# Reshaping a minibinder against a Treponema HPt domain

The starting design is a 71-residue minibinder that rests its two helices and neighbouring loops on a mostly helical surface. Its target is an HPt (histidine-containing phosphotransfer) domain-containing protein from Treponema. All structures and outcomes here are computed predictions, plausible but untested by experiment.

Target sequence: MKIYDRQSALELVDNDEDLLSILVDSFLTENKFERPVLENLIACGKMTEAASYVHATKGAARQLCMEKLKASGQALEDVLRGKTGGDIPALINQMFSDYEEAHSVIK

Starting binder: SLLAKKTSKELVQVARKLMKLIPKEKEMGFDEQEANVALSVKRDLKEEVKRAKAAGGDSELMDEAEAILAQ

A model of the two together, with the target as the first chain:
């Protein structure tokens, strides 16, 4: 899986390099995804809110063709919504690792 | 901002391309959060169109951009 499939992301915006750059900048500056926020929602039993928090970052990954982050986000979201079983701490670790990697690559 | 450097015609084209990334199909259960990056850019584009219109930008093109962004 690709960290950032730029060619696919560019195709989604009809090869508009400037628009892609604007979307990337929005991800870097406006998509806040913070581990303490997510862990607090889970610790308080706010599982629907935790899933929505994860869902937003998964959505950003989908729009920018960040395949690894989209996949780890989907896996964590499915567990938080009760659709599958899984190791929530391990899935959190994986998603934040993929998020930081995506941030690093597109800078 | 890169949006501030766009001509009125370019802002219309950016609006068209951007709205393709934002689903319109509430009947299909699509979640707006899956388009949150595009929605953030849409907010910024609305503000830039408003600013360009106030600064004497092409009124017909800015009305067109506003109509596209209101979909």
């Amino acid at each position: 899986m690709k960290i950032y499939d730029r060619q696919s992301a560019l195709e989604l915006v009809d090869n508009d390099e400037d628009l892609l750059s604007i979307l990337v900048d929005s991800f870097l500056t406006e998509n806040k995804f913070e581990r303490p926020v997510l862990e607090n929602l889970i610790a308080c039993g706010k599982m629907t809110e935790a899933a929505s928090y994860v869902h937003a970052t998964k959505g950003a990954a989908r729009q920018l063709c960040m395949e690894k982050l989209k996949a780890s986000g989907q896996a964590l979201e499915d567990v938080l919504r009760g659709k599958t079983g899984g190791d929530i701490p391990a899935l959190i670790n994986q998603m934040f690792s993929d998020y930081e990697e995506a941030h690093s690559v597109i800078k | 901002s890169l949006l501030a450097k766009k001509t009125s015609k370019e802002l219309v084209q950016v609006a068209r391309k951007l709205m393709k990334l934002i689903p319109k199909e509430k009947e299909m259960g699509f979640d707006e959060q899956e388009a949150n990056v595009a929605l953030s850019v849409k907010r910024d584009l609305k503000e830039e169109v408003k600013r360009a219109k106030a600064a004497g930008g092409d009124s017909e093109l800015m009305d067109e951009a506003e109509a596209i962004l209101a979909q």

Target residues are always identified as such; all others belong to the binder. On helix 2, V37 and V41 cover a hydrophobic patch formed by target I22, L23 and A60, while E34 meets target H55, K58 and R62. On helix 1, K17 and K20 pair with target D16 and D14, respectively, and L21 touches target L12. This design serves as the current lead until a mutant outranks it.

## 1. K17E, E34Q and D44K

Together, K17E, E34Q and D44K leave the ranking about level and are not kept. K17E turns a salt bridge with target D16 into a meeting of like charges, and E34Q gives up the bridge to target K58. On helix 2, D44K replaces an acid near target E30 with a lysine that rests against it. That relief may offset the losses, but the effects cannot be separated.

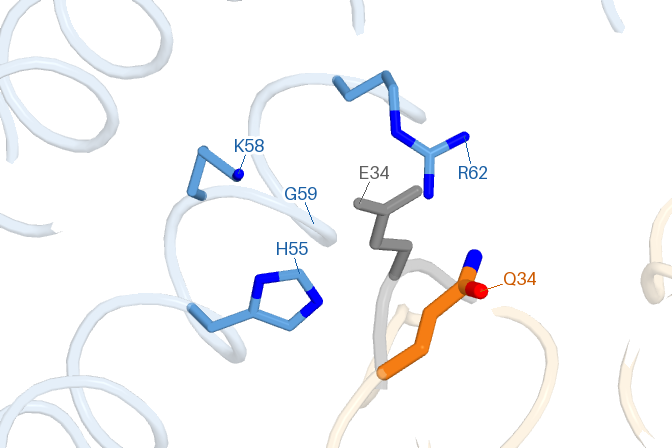
E34Q beside target H55, K58, G59 and R62, with the old side chain gray, the new one orange and target residues blue. The close-ups each come from a single predicted structure, whose polar contacts are dashed; the description keeps to bonds found in a majority of the models.

## 2. V41H

V41H ranks far lower than the current lead. Valine sits against target I22 and L23, whereas the histidine mutant cannot be placed reliably on the target. A larger, polar ring probably suits this hydrophobic patch poorly.

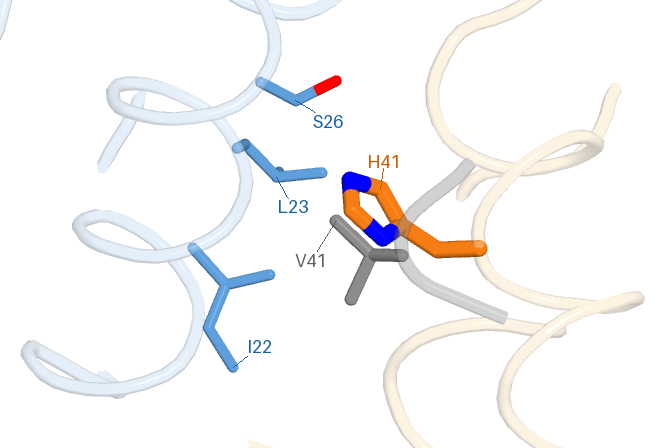
V41H with target I22, L23 and S26.

## 3. Q33A, A35D and V41A

The predicted effect of Q33A, A35D and V41A is negative. Loop residue 33 loses its contact with target H55, and A41 only grazes target I22, L23 and S26. Position 35, on helix 2, makes little contact before or after. Shortened side chains may leave the interface underfilled, though no single mutation can be blamed.

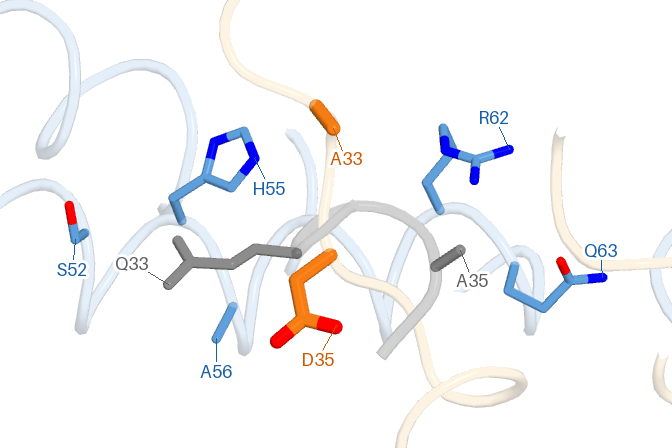
A35D and Q33A near target H55, A56, R62 and Q63.

## 4. E34V

E34V has a strongly negative predicted effect. Glutamate's packing against target H55 and salt bridge to target K58 disappear, and the binder shifts, leaving valine brushing target L23 and Q63. Valine branches at its beta carbon, next to the backbone, which may be awkward this early in helix 2.

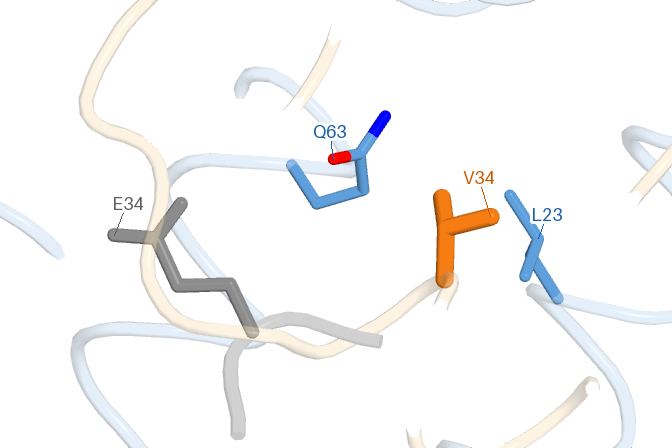
E34V with target L23 and Q63, the old binder overlaid on the new pose.

## 5. V41F

With V41F, the design ranks lower. Phenylalanine keeps valine's contacts with target I22 and L23 and also reaches target L19. However, the backbone hydrogen bonds from E34 to target R62 and from V37 to target Q63 are lost, suggesting that the extra bulk disturbs how helix 2 sits.

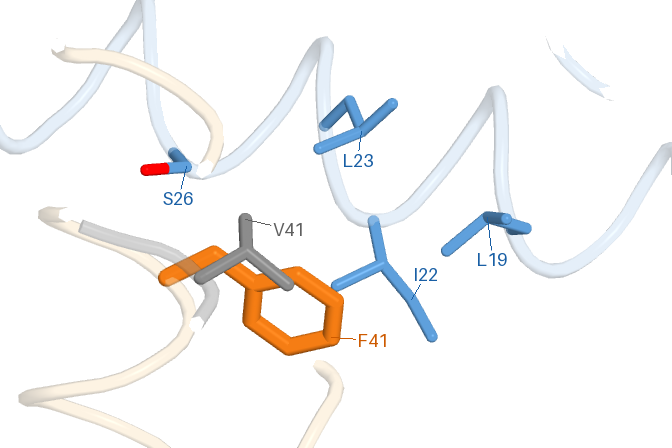
V41F among target L19, I22, L23 and S26.

## 6. V41S

The V41S mutant ranks below the current lead. Serine merely skims target I22, L23 and S26, where valine made firm contact with the first two. Small and polar, it probably covers too little of the hydrophobic surface.

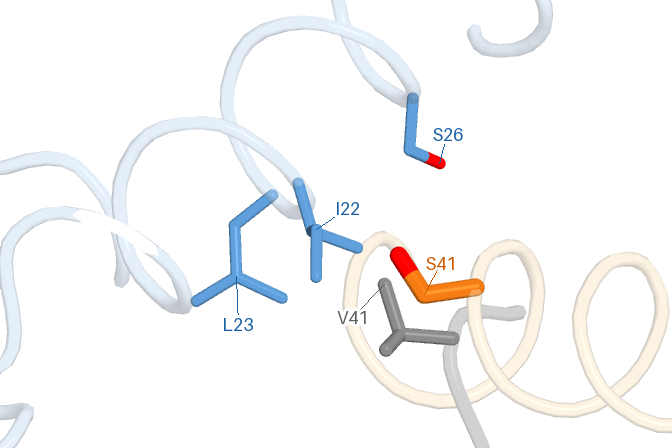
V41S facing target I22, L23 and S26.

## 7. N36Q, V37Q and R43Y

Combining N36Q, V37Q and R43Y on helix 2 has a negative predicted effect. Q37 adds contact with target F27 and a hydrogen bond to target S26. But Q36 touches target A56 without asparagine's hydrogen bond to its backbone, and Y43 gives up the salt bridge to target E30. These polar losses may outweigh the gains, although none is tested alone.

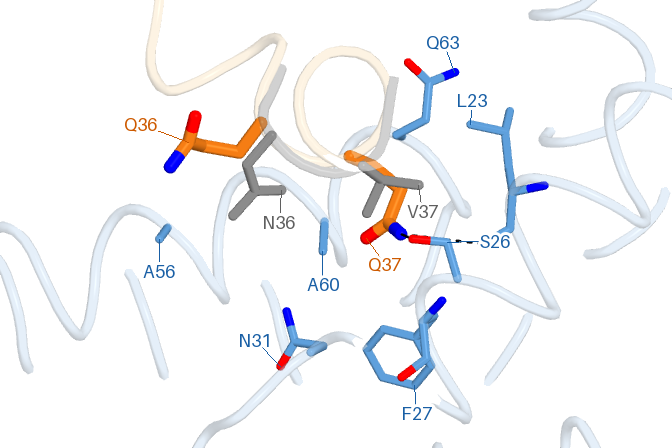
V37Q and N36Q amid target L23, S26, F27, A56, A60 and Q63.

## 8. V41Y

V41Y drops the design far down the ranking. Tyrosine lies against target I22 and S26, losing valine's contact with target L23, and L2 and L3 come away from target I22. As with histidine, a ring that is both bulky and polar seems especially hard to accommodate.

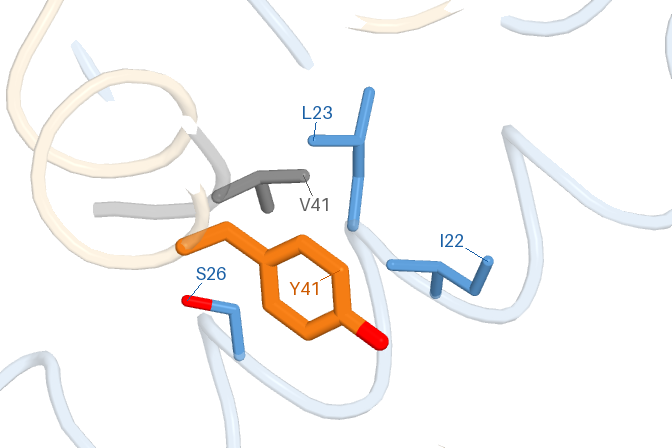
V41Y next to target I22, L23 and S26.

## 9. E34R

For E34R, the predicted effect is strongly negative, and no dependable bound arrangement emerges. Glutamate pairs with target K58 and lies near target R62. Arginine would bring another positive charge to that site, so repulsion is a reasonable inference.

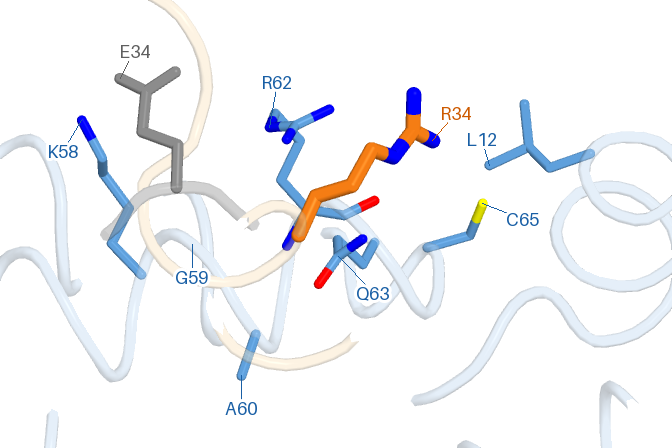
E34R laid onto the earlier pose, near target K58, G59, R62 and Q63.

## 10. L21S, D31Y and E34M

The mutant carrying L21S, D31Y and E34M ranks far lower. It replaces the leucine touching target L12, the loop aspartate hydrogen-bonded to target H55 and the glutamate paired with target K58. Its placement is too uncertain to describe new contacts, and the damage cannot be assigned to one mutation.

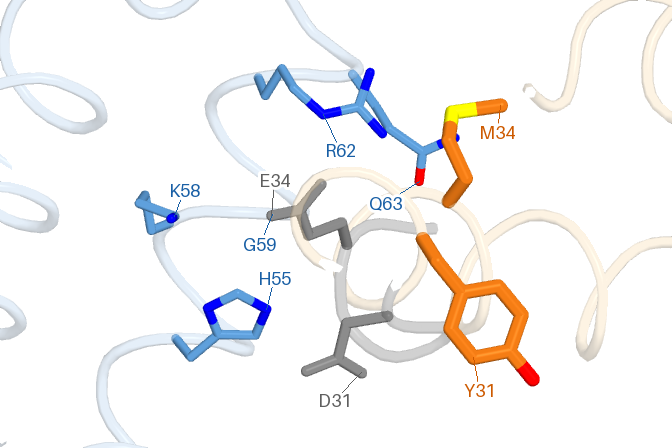
E34M and D31Y laid onto the earlier pose, beside target H55, K58 and R62.

## 11. K9A, K17Q and A54R

K9A, K17Q and A54R together rank higher, and this mutant becomes the current lead. Neither position 9 on helix 1 nor position 54 on helix 2 holds a lasting target contact, before or after. Q17 loses the salt bridge to target D16 and only brushes target D16 and L19.

Elsewhere, K24 takes over from K20 in pairing with target D14 and hydrogen-bonds to the backbone of target L12, while V14 meets target I22. This rearrangement may help, but contacts at the mutated sites do not explain the gain. All three mutations are carried forward.

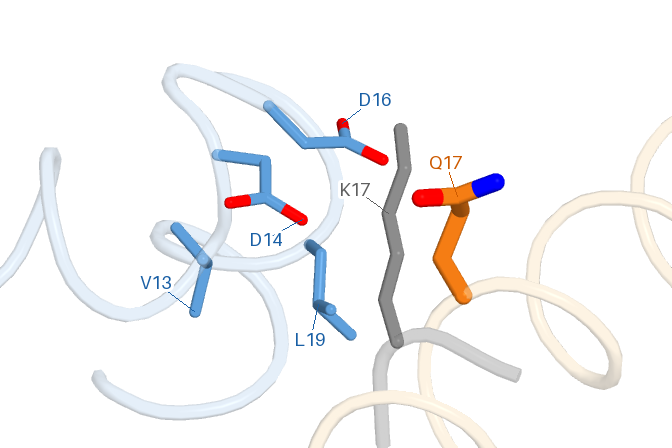
K17Q with target V13, D14, D16 and L19.

## 12. E34T

E34T ranks far below the current lead. In that lead, E34 lies against target H55 and G59 and forms its salt bridge with target R62. Threonine retains none of this and scarcely reaches target Q63, while V37 loses its backbone hydrogen bond to that residue. Threonine is beta-branched like valine, strengthening the suspicion that this shape is unsuitable here.

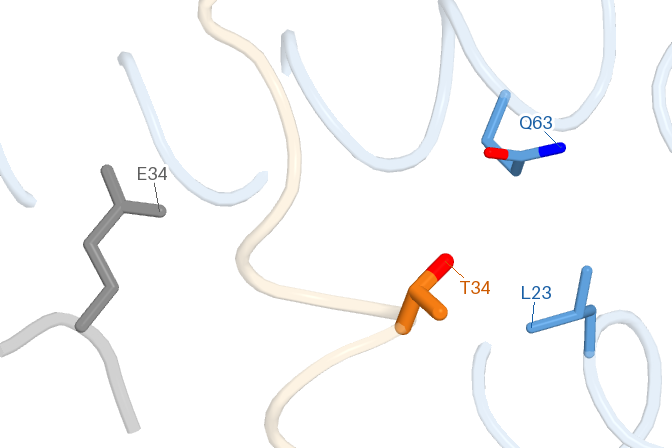
E34T with target L23 and Q63, the old binder superposed on the new pose.

## 13. E34Y

The predicted effect of E34Y is roughly neutral, so the current lead stays. Tyrosine has no persistent target contact to replace those with target H55, G59 and R62. The contacts do not explain this tolerance, which warns against blaming other results at position 34 solely on a lost salt bridge.

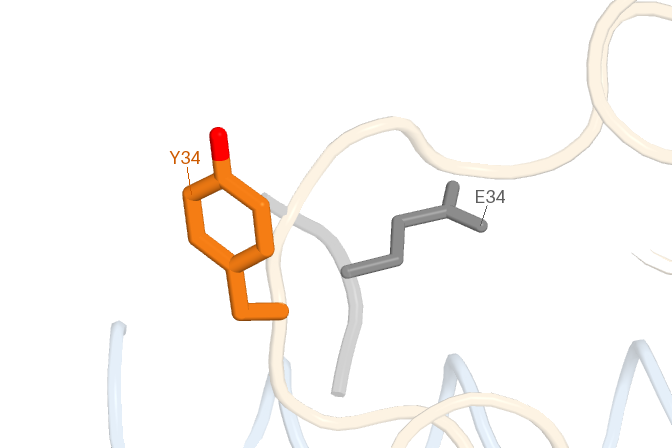
E34Y with the old binder overlaid on the new pose and no target residue close enough to draw.

## 14. E34D

E34D ranks about the same as the current lead and is not adopted. The shorter acid preserves the salt bridge to target R62, though not the packing against target H55 and G59. N36 gains a hydrogen bond to the backbone of target A56, perhaps balancing contacts that K24 and M28 lose with target L12.

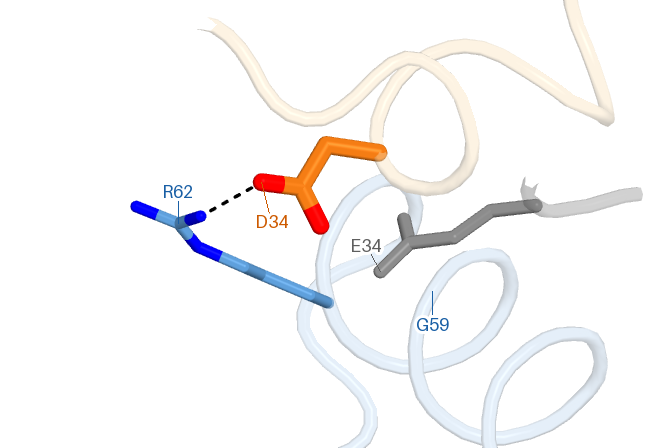
E34D near target G59 and R62, the old binder laid onto the new pose.

## 15. K24H

K24H makes little difference to the ranking, and lysine is retained. On helix 1, histidine loses both the salt bridge to target D14 and the hydrogen bond to the backbone of target L12. New contacts may compensate: L18 meets target L19, and Q33 and N36 engage target A56.

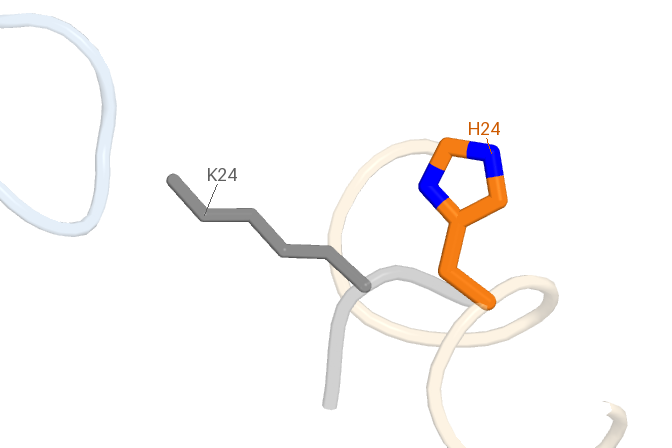
K24H with the old binder superposed on the new pose and no target residue within drawing range.

## 16. Q17L, K24V and E34H

Q17L, K24V and E34H have a large negative predicted effect in combination. The binder changes position, with L17 settling against target V13, D14 and L19. V24 loses lysine's links to target L12 and D14, and H34 lies against target Y53, away from glutamate's partners. Closer packing at one site can evidently accompany a poorer overall fit, though which mutation drives the shift is unresolved.

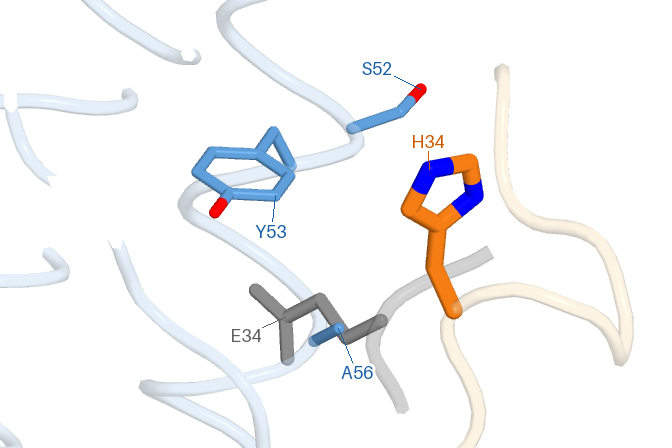
E34H with target S52, Y53 and A56, the old binder overlaid on the new pose.

## 17. F30L

F30L has a positive predicted effect and joins the current lead. In the loop between the helices, phenylalanine rests against target R62; leucine keeps that contact and adds target Q63. N36 also regains its hydrogen bond to the backbone of target A56. The smaller side chain may fit more easily along the carbon-rich stems of arginine and glutamine.

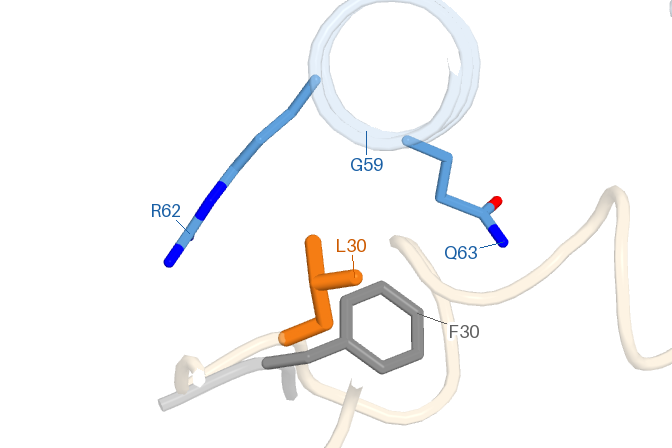
F30L beside target G59, R62 and Q63.

## 18. E25L

With E25L, the design ranks higher, and the mutation is kept. On helix 1, glutamate both touches and hydrogen-bonds to target Q63, while leucine keeps only the packing. L30 loses its contact with target Q63, but A38 gains a backbone hydrogen bond to it, L21 meets target L12 and V37 reaches target F27. Leucine may be easier to shield from water than a charged acid, letting its neighbours settle closer.

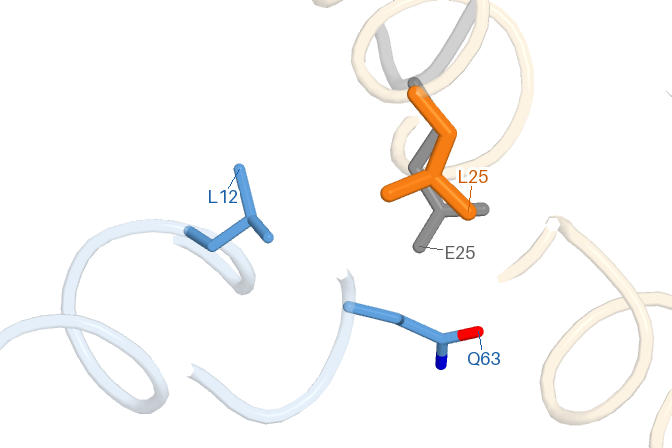
E25L with target L12 and Q63.

## The resulting design

The best design overall carries K9A, K17Q, E25L, F30L and A54R. It ranks far higher than the start, and its interface is predicted with confidence.

Final binder: SLLAKKTSAELVQVARQLMKLIPKLKEMGLDEQEANVALSVKRDLKEEVKRAKRAGGDSELMDEAEAILAQ

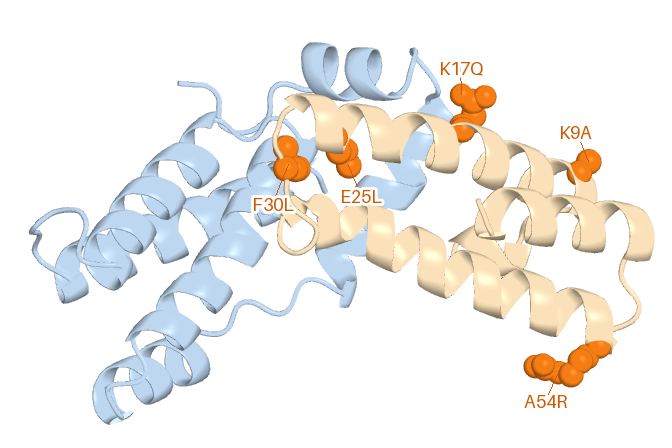
The whole final complex, with the target pale blue, the binder pale orange and side chains that differ from the start as orange spheres.

## What this target wants from a binder

The predictions favor compact hydrophobic side chains on helix 2, with V41 against target I22 and L23, and V37 against target L23, F27 and A60. Evidence is strongest at position 41, where valine outranks serine and phenylalanine and far outranks histidine and tyrosine. V14, L18 and L21 extend this nonpolar surface in the final model. Beside target R62 and Q63, leucines at positions 30 and 25 each improve the ranking as single mutations.

At position 34, glutamate or aspartate complements the basic patch around target K58 and R62, although tyrosine is tolerated. Other polar contacts surround the core: D31 with target H55, N36 with the backbone of target A56, R43 with target E30, and K20 and K24 with target D14. Of these, only K24 is changed alone, and it appears replaceable.

The predictions argue against rings or very small side chains at position 41, and against arginine or beta-branched valine and threonine at position 34. Overall, they favor side chains that fit their own site while leaving the surrounding interface well seated.